Mutants of a minibinder against NADH dehydrogenase I chain J

The target is the NADH dehydrogenase I-ubiquinone oxidoreductase subunit 6 Chain J protein from Alphaproteobacteria.

Target sequence: MNKNDLISKVAGDTGLTKSDAANAIESVLDTITAQLASGGEVRLIGFGTFLVTRRNASTGRNPQTGAAIQIPASNQPKFRAGKALKEAANR

Starting binder sequence: SSALEKAYEINKAIAQAAALAQGASPAEAASIGLTMATILMLLAKDIAKNMPDDGGDDDDGDMSPEEEKKTLESTAKILSEVVKKYLKKLKKQ

The predicted pose of the binder on its target:
Amino acid sequence: MNKNDLISKVAGDTGLTKSDAANAIESVLDTITAQLASGGEVRLIGFGTFLVTRRNASTGRNPQTGAAIQIPASNQPKFRAGKALKEAANR
Amino acid sequence: SSALEKAYEINKAIAQAAALAQGASPAEAASIGLTMATILMLLAKDIAKNMPDDGGDDDDGDMSPEEEKKTLESTAKILSEVVKKYLKKLKKQ
């Protein structure tokens, strides 16, 4: 389901205009994104937990040349599904 | 009723309360509660269809009271901020 499909479905289900539905959807997504960007954990009833884990910087090898390469530290988004979501997925 | 439908009603109530606390009229708050719960439910269903289990055991099947409290507090914080952004967009119009 793409963003336009979500907007149309929300507008139909709620009676909002597509403009208001889009603004509401953006408010949800922007808030979740901002919380994750601050390194925060996002726990949501009915979903589960969005979190960010930190991968430390490390050194690897180029498999073609054998030369050492630097693998930079990175933040890795993760999602742990809650019970309600897992039940919906298995129907 | 299913667990997802129960979550929908809880999210609706939380978003409605946040809107009231932020000065929305009762009618606006009810609409905002419905809207935010609908968005979250549709996103959850879409994620459920498209996201395989990442492996590991099935966690969250047995939440402690402390984890339930953290989940409620996080949800309330998130929905309060969502409502704040949405109300700002509505007033801009």
């Amino acid at each position: 389901m793409n963003k336009n499909d979500l907007i149309s479905k929300v507008a139909g289900d709620t009676g909002l205009t597509k403009s208001d539905a889009a603004n509401a959807i953006e408010s949800v997504l922007d808030t979740i994104t901002a919380q994750l960007a601050s390194g925060g954990e996002v726990r949501l009833i009915g979903f589960g937990t969005f979190l960010v884990t930190r991968r430390n910087a490390s050194t690897g090898r180029n498999p073609q040349t054998g030369a050492a390469i630097q693998i930079p530290a990175s933040n890795q988004p993760k999602f742990r599904a809650g019970k309600a979501l897992k039940e919906a997925a298995n129907r | 009723s299913s667990a997802l439908e129960k979550a929908y009603e809880i999210n609706k109530a939380i978003a409605q309360a946040a809107a009231l606390a932020q000065g929305a009229s009762p009618a606006e708050a009810a609409s905002i509660g419905l809207t935010m719960a609908t968005i979250l439910m549709l996103l959850a269903k879409d994620i459920a269809k498209n996201m395989p289990d990442d492996g590991g055991d099935d966690d969250d099947g047995d939440m402690s009271p402390e984890e339930e409290k953290k989940t409620l507090e996080s949800t309330a914080k998130i929905l309060s901020e969502v409502v704040k952004k949405y109300l700002k967009k509505l007033k801009k119009q």

Every structure and every effect on binding described here is predicted by computation, not measured.

1. The starting binder is the first baseline for comparison. What do Ile10Phe, Asn11Ile and Leu34Ile do to it? The mutant is predicted to bind about as tightly, so the baseline stays. In binder helix 1, Ile11 trades asparagine's hydrogen bond to the backbone of target Ile45 for nonpolar contact with target Phe47, and the two may offset each other. Phe10 only grazes target Ile45, and Ile34 in helix 2 eases away from target Thr14.

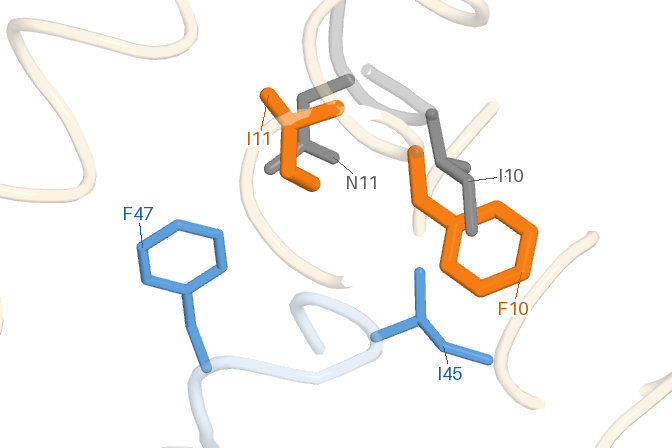
Asn11Ile and Ile10Phe are shown with old side chains in gray, new ones in orange, and target Ile45 and Phe47 in blue. Each close-up shows one of several predicted models, with close polar atoms joined by dashes; the text follows the consensus of the predictions, so the two can differ.

2. How does a mutant with Ser2Ala, Asp58Pro and Lys89Leu fare? Predicted binding is essentially unchanged, and the mutations are dropped. In helix 3, Leu89 still rests against target Asn23 but cannot form lysine's salt bridge with target Glu26. Binder position 2 makes no lasting contact either way, and loop position 58 only brushes target Lys86.

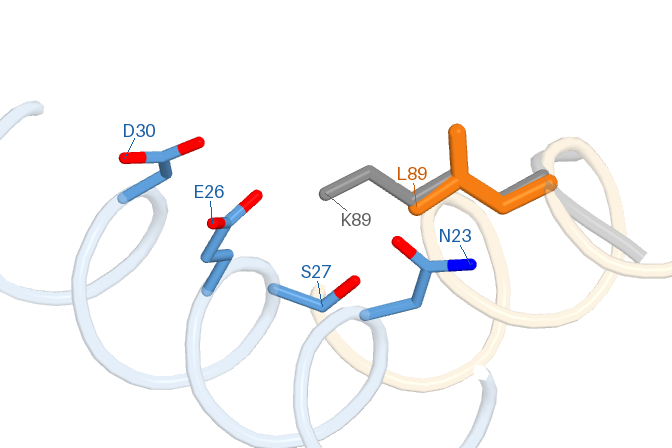
Lys89Leu is shown with target Asn23, Glu26, Ser27 and Asp30.

3. What follows from Leu34Phe, Ala48Arg and Tyr86Phe? This mutant is predicted to bind much like the baseline, which stays. In helix 2, Phe34 adds target Asp13 to its Thr14 contact, while Arg48 meets target Ala81 instead of Leu85, Ala88 and Ala89. Phe86 in helix 3 keeps tyrosine's contacts with target Asn23, Ala24 and Ser27, suggesting that the hydroxyl is dispensable.

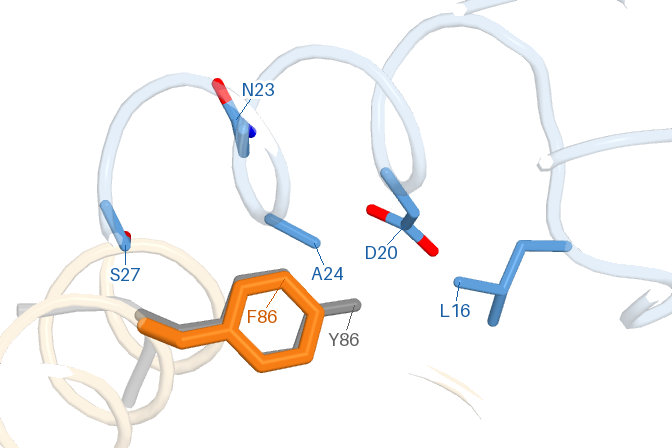
Tyr86Phe is shown with target Leu16, Asp20, Asn23, Ala24 and Ser27.

4. What happens with Leu43Val, Val82Phe and Gln93Leu? Predicted binding holds level, and none is kept. The larger Phe82 in helix 3 extends to target Ile32 and Leu44. However, the shorter Val43 in helix 2 largely withdraws from target Leu6 and Phe47, and the terminal Leu93 loses a hydrogen bond to target Asp20. Gains and losses may cancel.

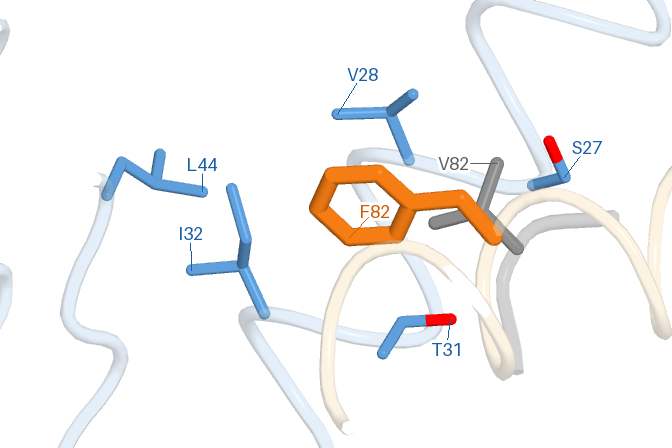
Val82Phe is shown with target Ser27, Val28, Thr31, Ile32 and Leu44.

5. How do Leu43Trp and Asp58Phe affect the binder? It is predicted to bind about as before, so the baseline stands. Trp43 keeps target Phe47 and exchanges Leu6 for Val28, Leu29 and Ile32. Phe58 lies against target Arg80 and Lys86. Both sites seem to accept an aromatic ring without a net benefit.

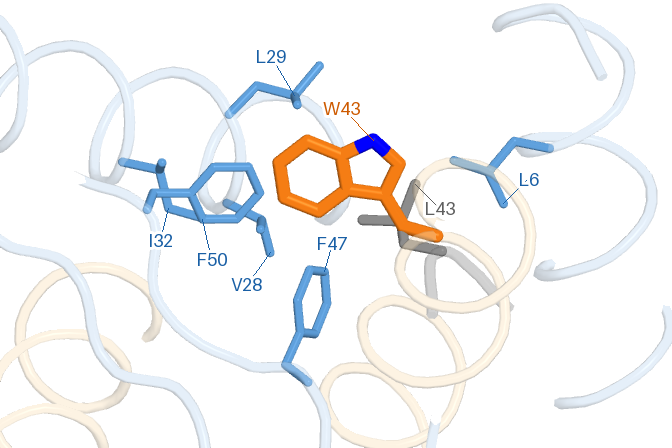
Leu43Trp is shown with target Leu6, Val28, Leu29, Ile32, Phe47 and Phe50.

6. What is the effect of Leu4Ala, Ala7Ser and Asp58Asn? No real change in binding is predicted, and all three are set aside. In helix 1, Ala4 leaves target Gly46 and only skims Ala84, while Ser7 sits against target Ile45 as alanine does. Asn58 gives up an already faint contact with target Lys86.

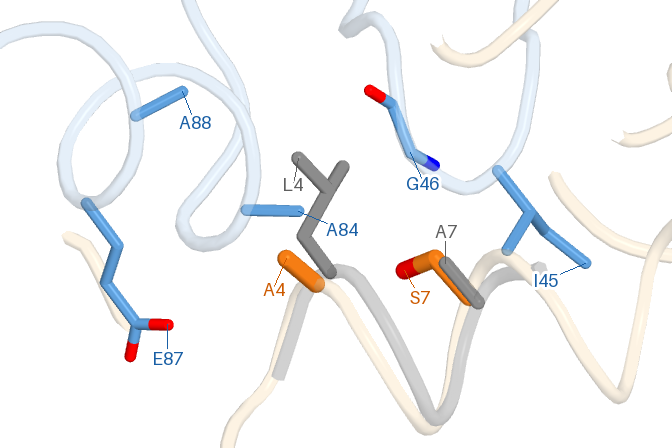
Ala7Ser and Leu4Ala are shown with target Ile45, Gly46, Ala84, Glu87 and Ala88.

7. What do Ser74Thr and Ile78Lys do in helix 3? They leave predicted binding about the same and are not kept. Thr74 loses serine's hydrogen bond to the backbone of target Arg43. Lys78 forms one to target Gln35, perhaps compensating for the loss of isoleucine's contacts with target Thr31, Val42 and Leu44.

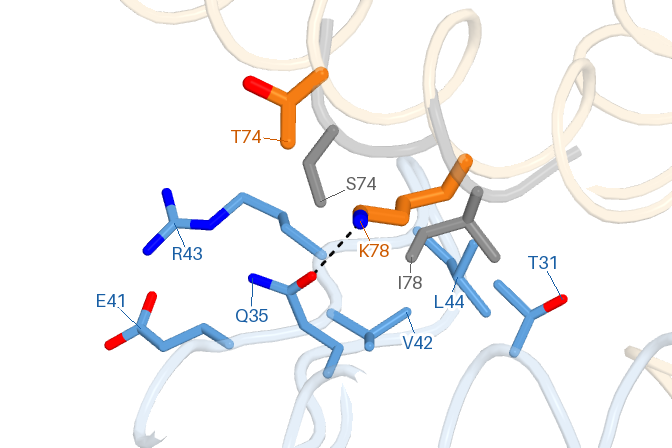
Ile78Lys and Ser74Thr are shown with target Thr31, Gln35, Val42, Arg43 and Leu44.

8. How does the pair Asp58Asn and Glu81Asp compare? The mutant is predicted to bind on a par with the baseline, which remains. The shorter Asp81 in helix 3 hardly reaches target Thr31, and binder Lys85 shifts from that residue to target Asp30. Asn58 stays in marginal contact with target Lys86.

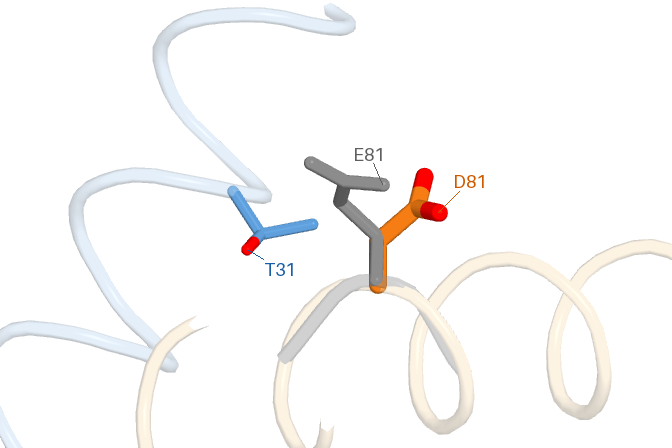
Glu81Asp is shown with target Thr31.

9. What comes of Ile10Glu and Ile39Val? Binding is predicted to stay much the same, and neither is retained. Val39 in helix 2 loses target Ala24 but still covers the hydrophobic Val10, Ile25 and Val28, while binder Met36 picks up Ala24, possibly making up the difference. Glu10 remains against target Ile45.

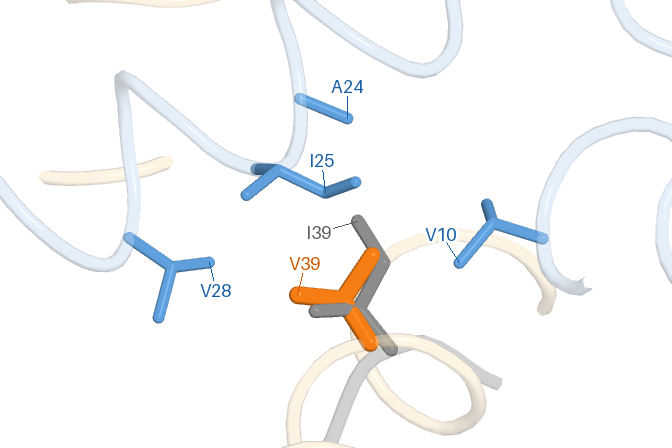
Ile39Val is shown with target Val10, Ala24, Ile25 and Val28.

10. What happens with Asn11Gln, Leu40Ile and Thr71Ala? The mutant is predicted to bind more tightly and becomes the baseline. The longer Gln11 keeps the hydrogen bond to the backbone of target Ile45 and also reaches Phe47. Ile40 in helix 2 touches target Leu44 as well as Phe47, and Ala71 in helix 3 touches target Arg43 as well as Ile45. Binder Leu4 moves onto target Phe47 and Leu85. Fuller burial of this largely hydrophobic patch is a plausible cause, though no single mutation can be credited.

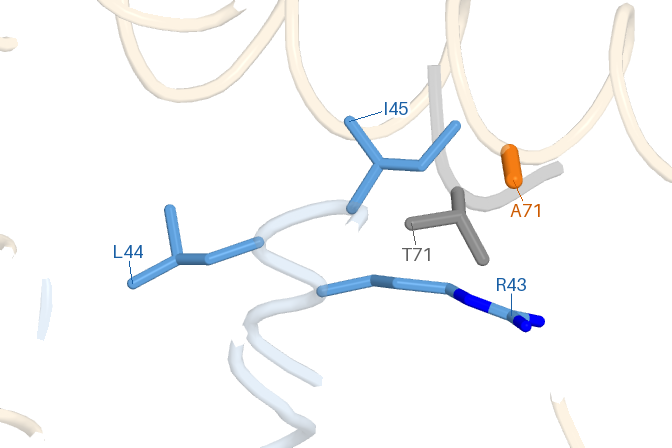
Thr71Ala is shown with target Arg43, Leu44 and Ile45.

11. How does this baseline respond to Ile40Met and Glu68Trp? It is predicted to bind more weakly, so both are discarded. Met40 adds target Val28, and Trp68 settles against target Ile45, which glutamate only grazes. Elsewhere, binder Asp46 loses target Met1 and binder Thr75 loses its packing against target Leu44. The new side chains may disturb the wider fit, but the contacts do not settle this.

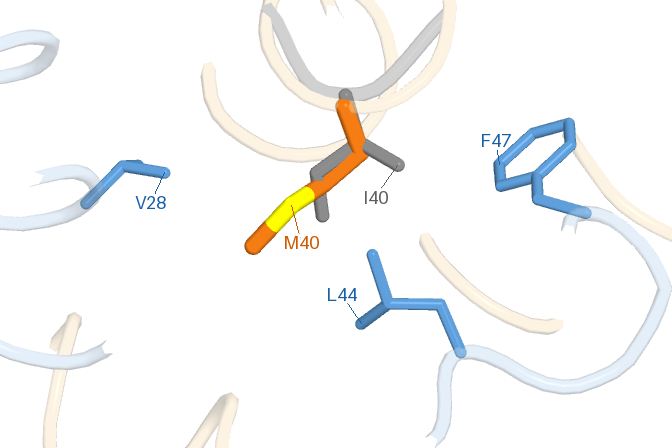
Ile40Met is shown with target Val28, Leu44 and Phe47.

12. What do Ile10Ser, Lys45Ile and Ile78Leu bring? Weaker binding is predicted, and the baseline stays. Ser10 loses a faint contact with target Ile45. The binder's own Ile45, in helix 2, closes on target Leu85, and Leu78 keeps target Val42 while trading Gln35 for Thr31 and Leu44. These contacts offer no clear explanation for the decline.

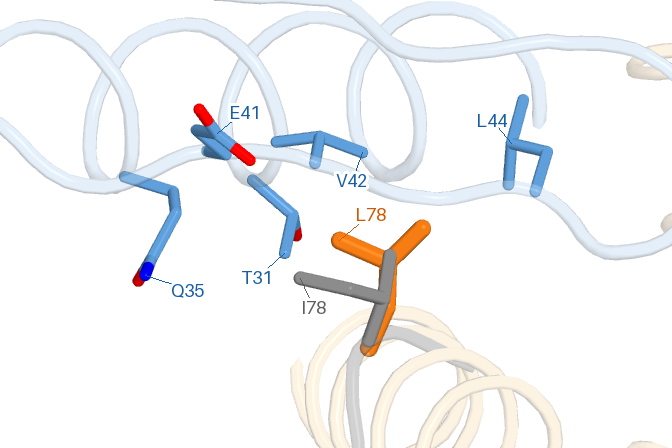
Ile78Leu is shown with target Thr31, Gln35, Glu41, Val42 and Leu44.

13. What is the effect of Ala44Leu and Ile47Leu in helix 2? With them the binder is predicted to bind more tightly, and both join the baseline. Where Ala44 touches target Phe47 and Leu85, binder Leu44 reaches Phe47, Phe50 and Phe79 on the target's strands. Leu47 keeps target Phe50 and Phe79, and binder Met51 gains Phe79. The larger residue at position 44 probably fills this aromatic cluster better, although the two mutations are not tested apart.

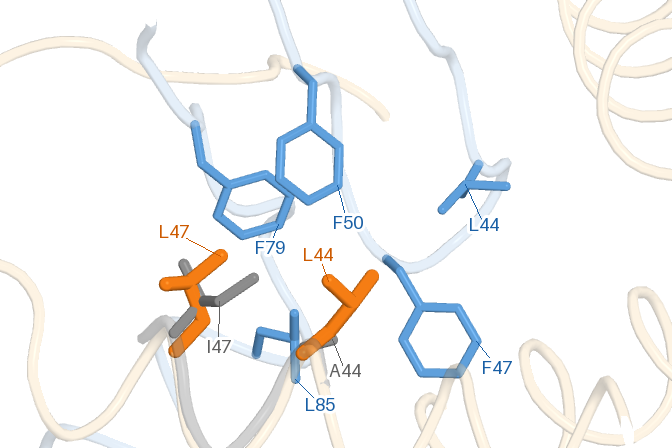
Ala44Leu and Ile47Leu are shown with target Leu44, Phe47, Phe50, Phe79 and Leu85.

14. How does a mutant with Gln11Ile, Lys45Tyr and Val82Pro fare? It is predicted to bind far more weakly and is dropped. Ile11 loses the hydrogen bond to the backbone of target Ile45, while Tyr45 spreads from target Leu85 to Ala88 and Ala89. Pro82 retains valine's contacts with target Ser27, Val28 and Thr31, but proline lacks the amide hydrogen that a helix needs. Strain in helix 3 is a reasonable suspect, since mutant 1 tolerates Ile11, but the cause is not isolated.

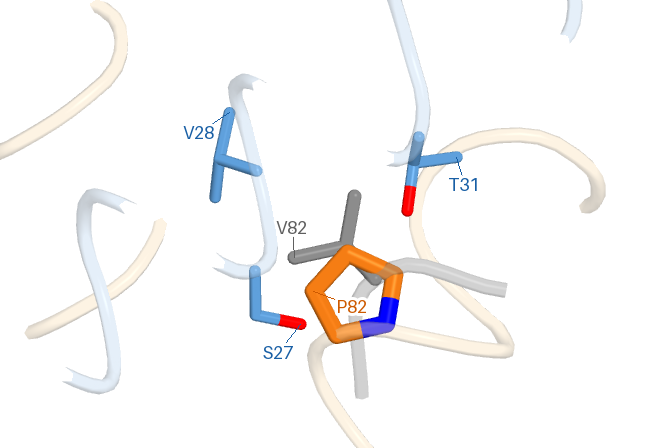
Val82Pro is shown with target Ser27, Val28 and Thr31.

15. What follows from Ile40Leu and Lys45Leu? This mutant is predicted to bind more tightly, making it the baseline. Position 40 returns to its starting leucine and still contacts target Leu44 and Phe47. Where lysine meets only target Leu85, Leu45 also covers Ala88 and Ala89, a nonpolar helix face that should suit it. Tyrosine reaches the same residues in mutant 14, so any benefit from this coverage can apparently be outweighed.

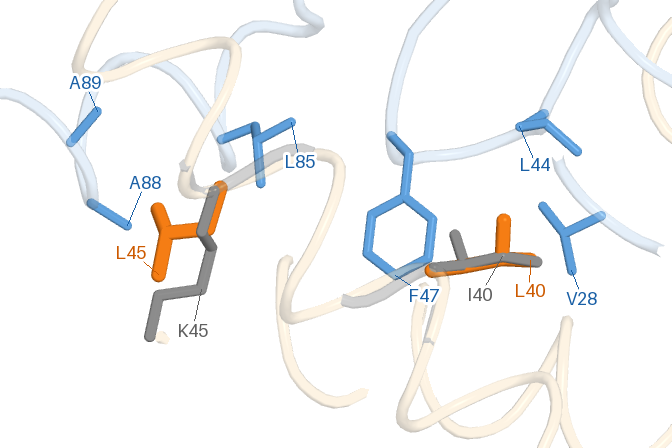
Ile40Leu and Lys45Leu are shown with target Leu44, Phe47, Leu85, Ala88 and Ala89.

16. What comes of Leu4Gln and Glu68Thr? The binder is predicted to bind more weakly, and neither is kept. Leu4 nestles against target Phe47, Ala84 and Leu85, whereas the polar Gln4 only skims that area. Position 68 hardly touches target Ile45 either way, and binder Asp58 gains a salt bridge with target Arg43. Lost hydrophobic contact is the likely cause. Mutant 6 may tolerate Leu4Ala because Leu4 does not occupy this patch in the starting binder.

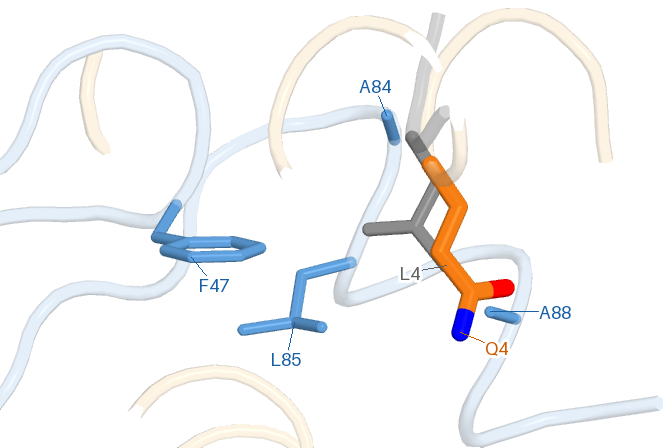
Leu4Gln is shown with target Phe47, Ala84, Leu85 and Ala88.

The best design overall is mutant 15, which differs from the start by Asn11Gln, Ala44Leu, Lys45Leu, Ile47Leu and Thr71Ala. It is predicted to bind far more tightly than the starting binder, and its interface is modelled with confidence.

Final binder sequence: SSALEKAYEIQKAIAQAAALAQGASPAEAASIGLTMATILMLLLLDLAKNMPDDGGDDDDGDMSPEEEKKALESTAKILSEVVKKYLKKLKKQ

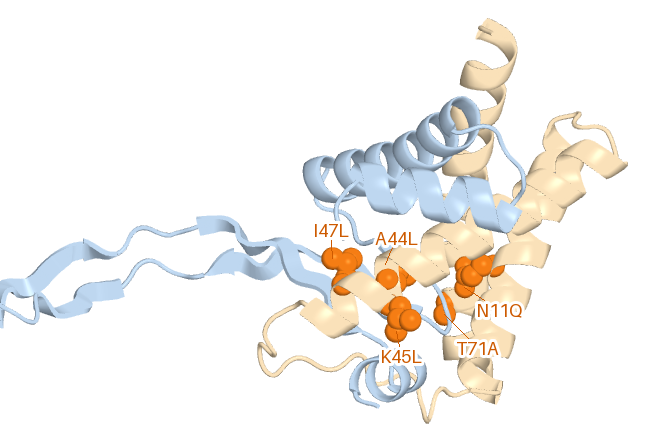
The final complex is shown with the target in pale blue, the binder in pale orange, and side chains that differ from the start as orange spheres.

The predictions favor medium-sized aliphatic side chains over the target's hydrophobic surfaces. Binder leucines 4, 40, 44 and 47 surround the cluster of target Phe47, Phe50 and Phe79, and binder Leu45 covers target Leu85, Ala88 and Ala89. Binder Ile39 and Val82 lie on the target helix around Val28. Along target Arg43 to Ile45, the favored design has a small Ala71, with Gln11 and Thr75 supplying hydrogen bonds to the target's backbone.

Mutants with aromatic rings at binder positions 10, 34, 43, 58 or 82 show no predicted gain, so extra bulk alone is not enough. The predictions argue most plausibly against proline within helix 3 and a polar residue at position 4. They also disfavor Met40 with Trp68, and Ser10 with Ile45 and Leu78, in the binder. All these preferences are inferred from mutations made in combination.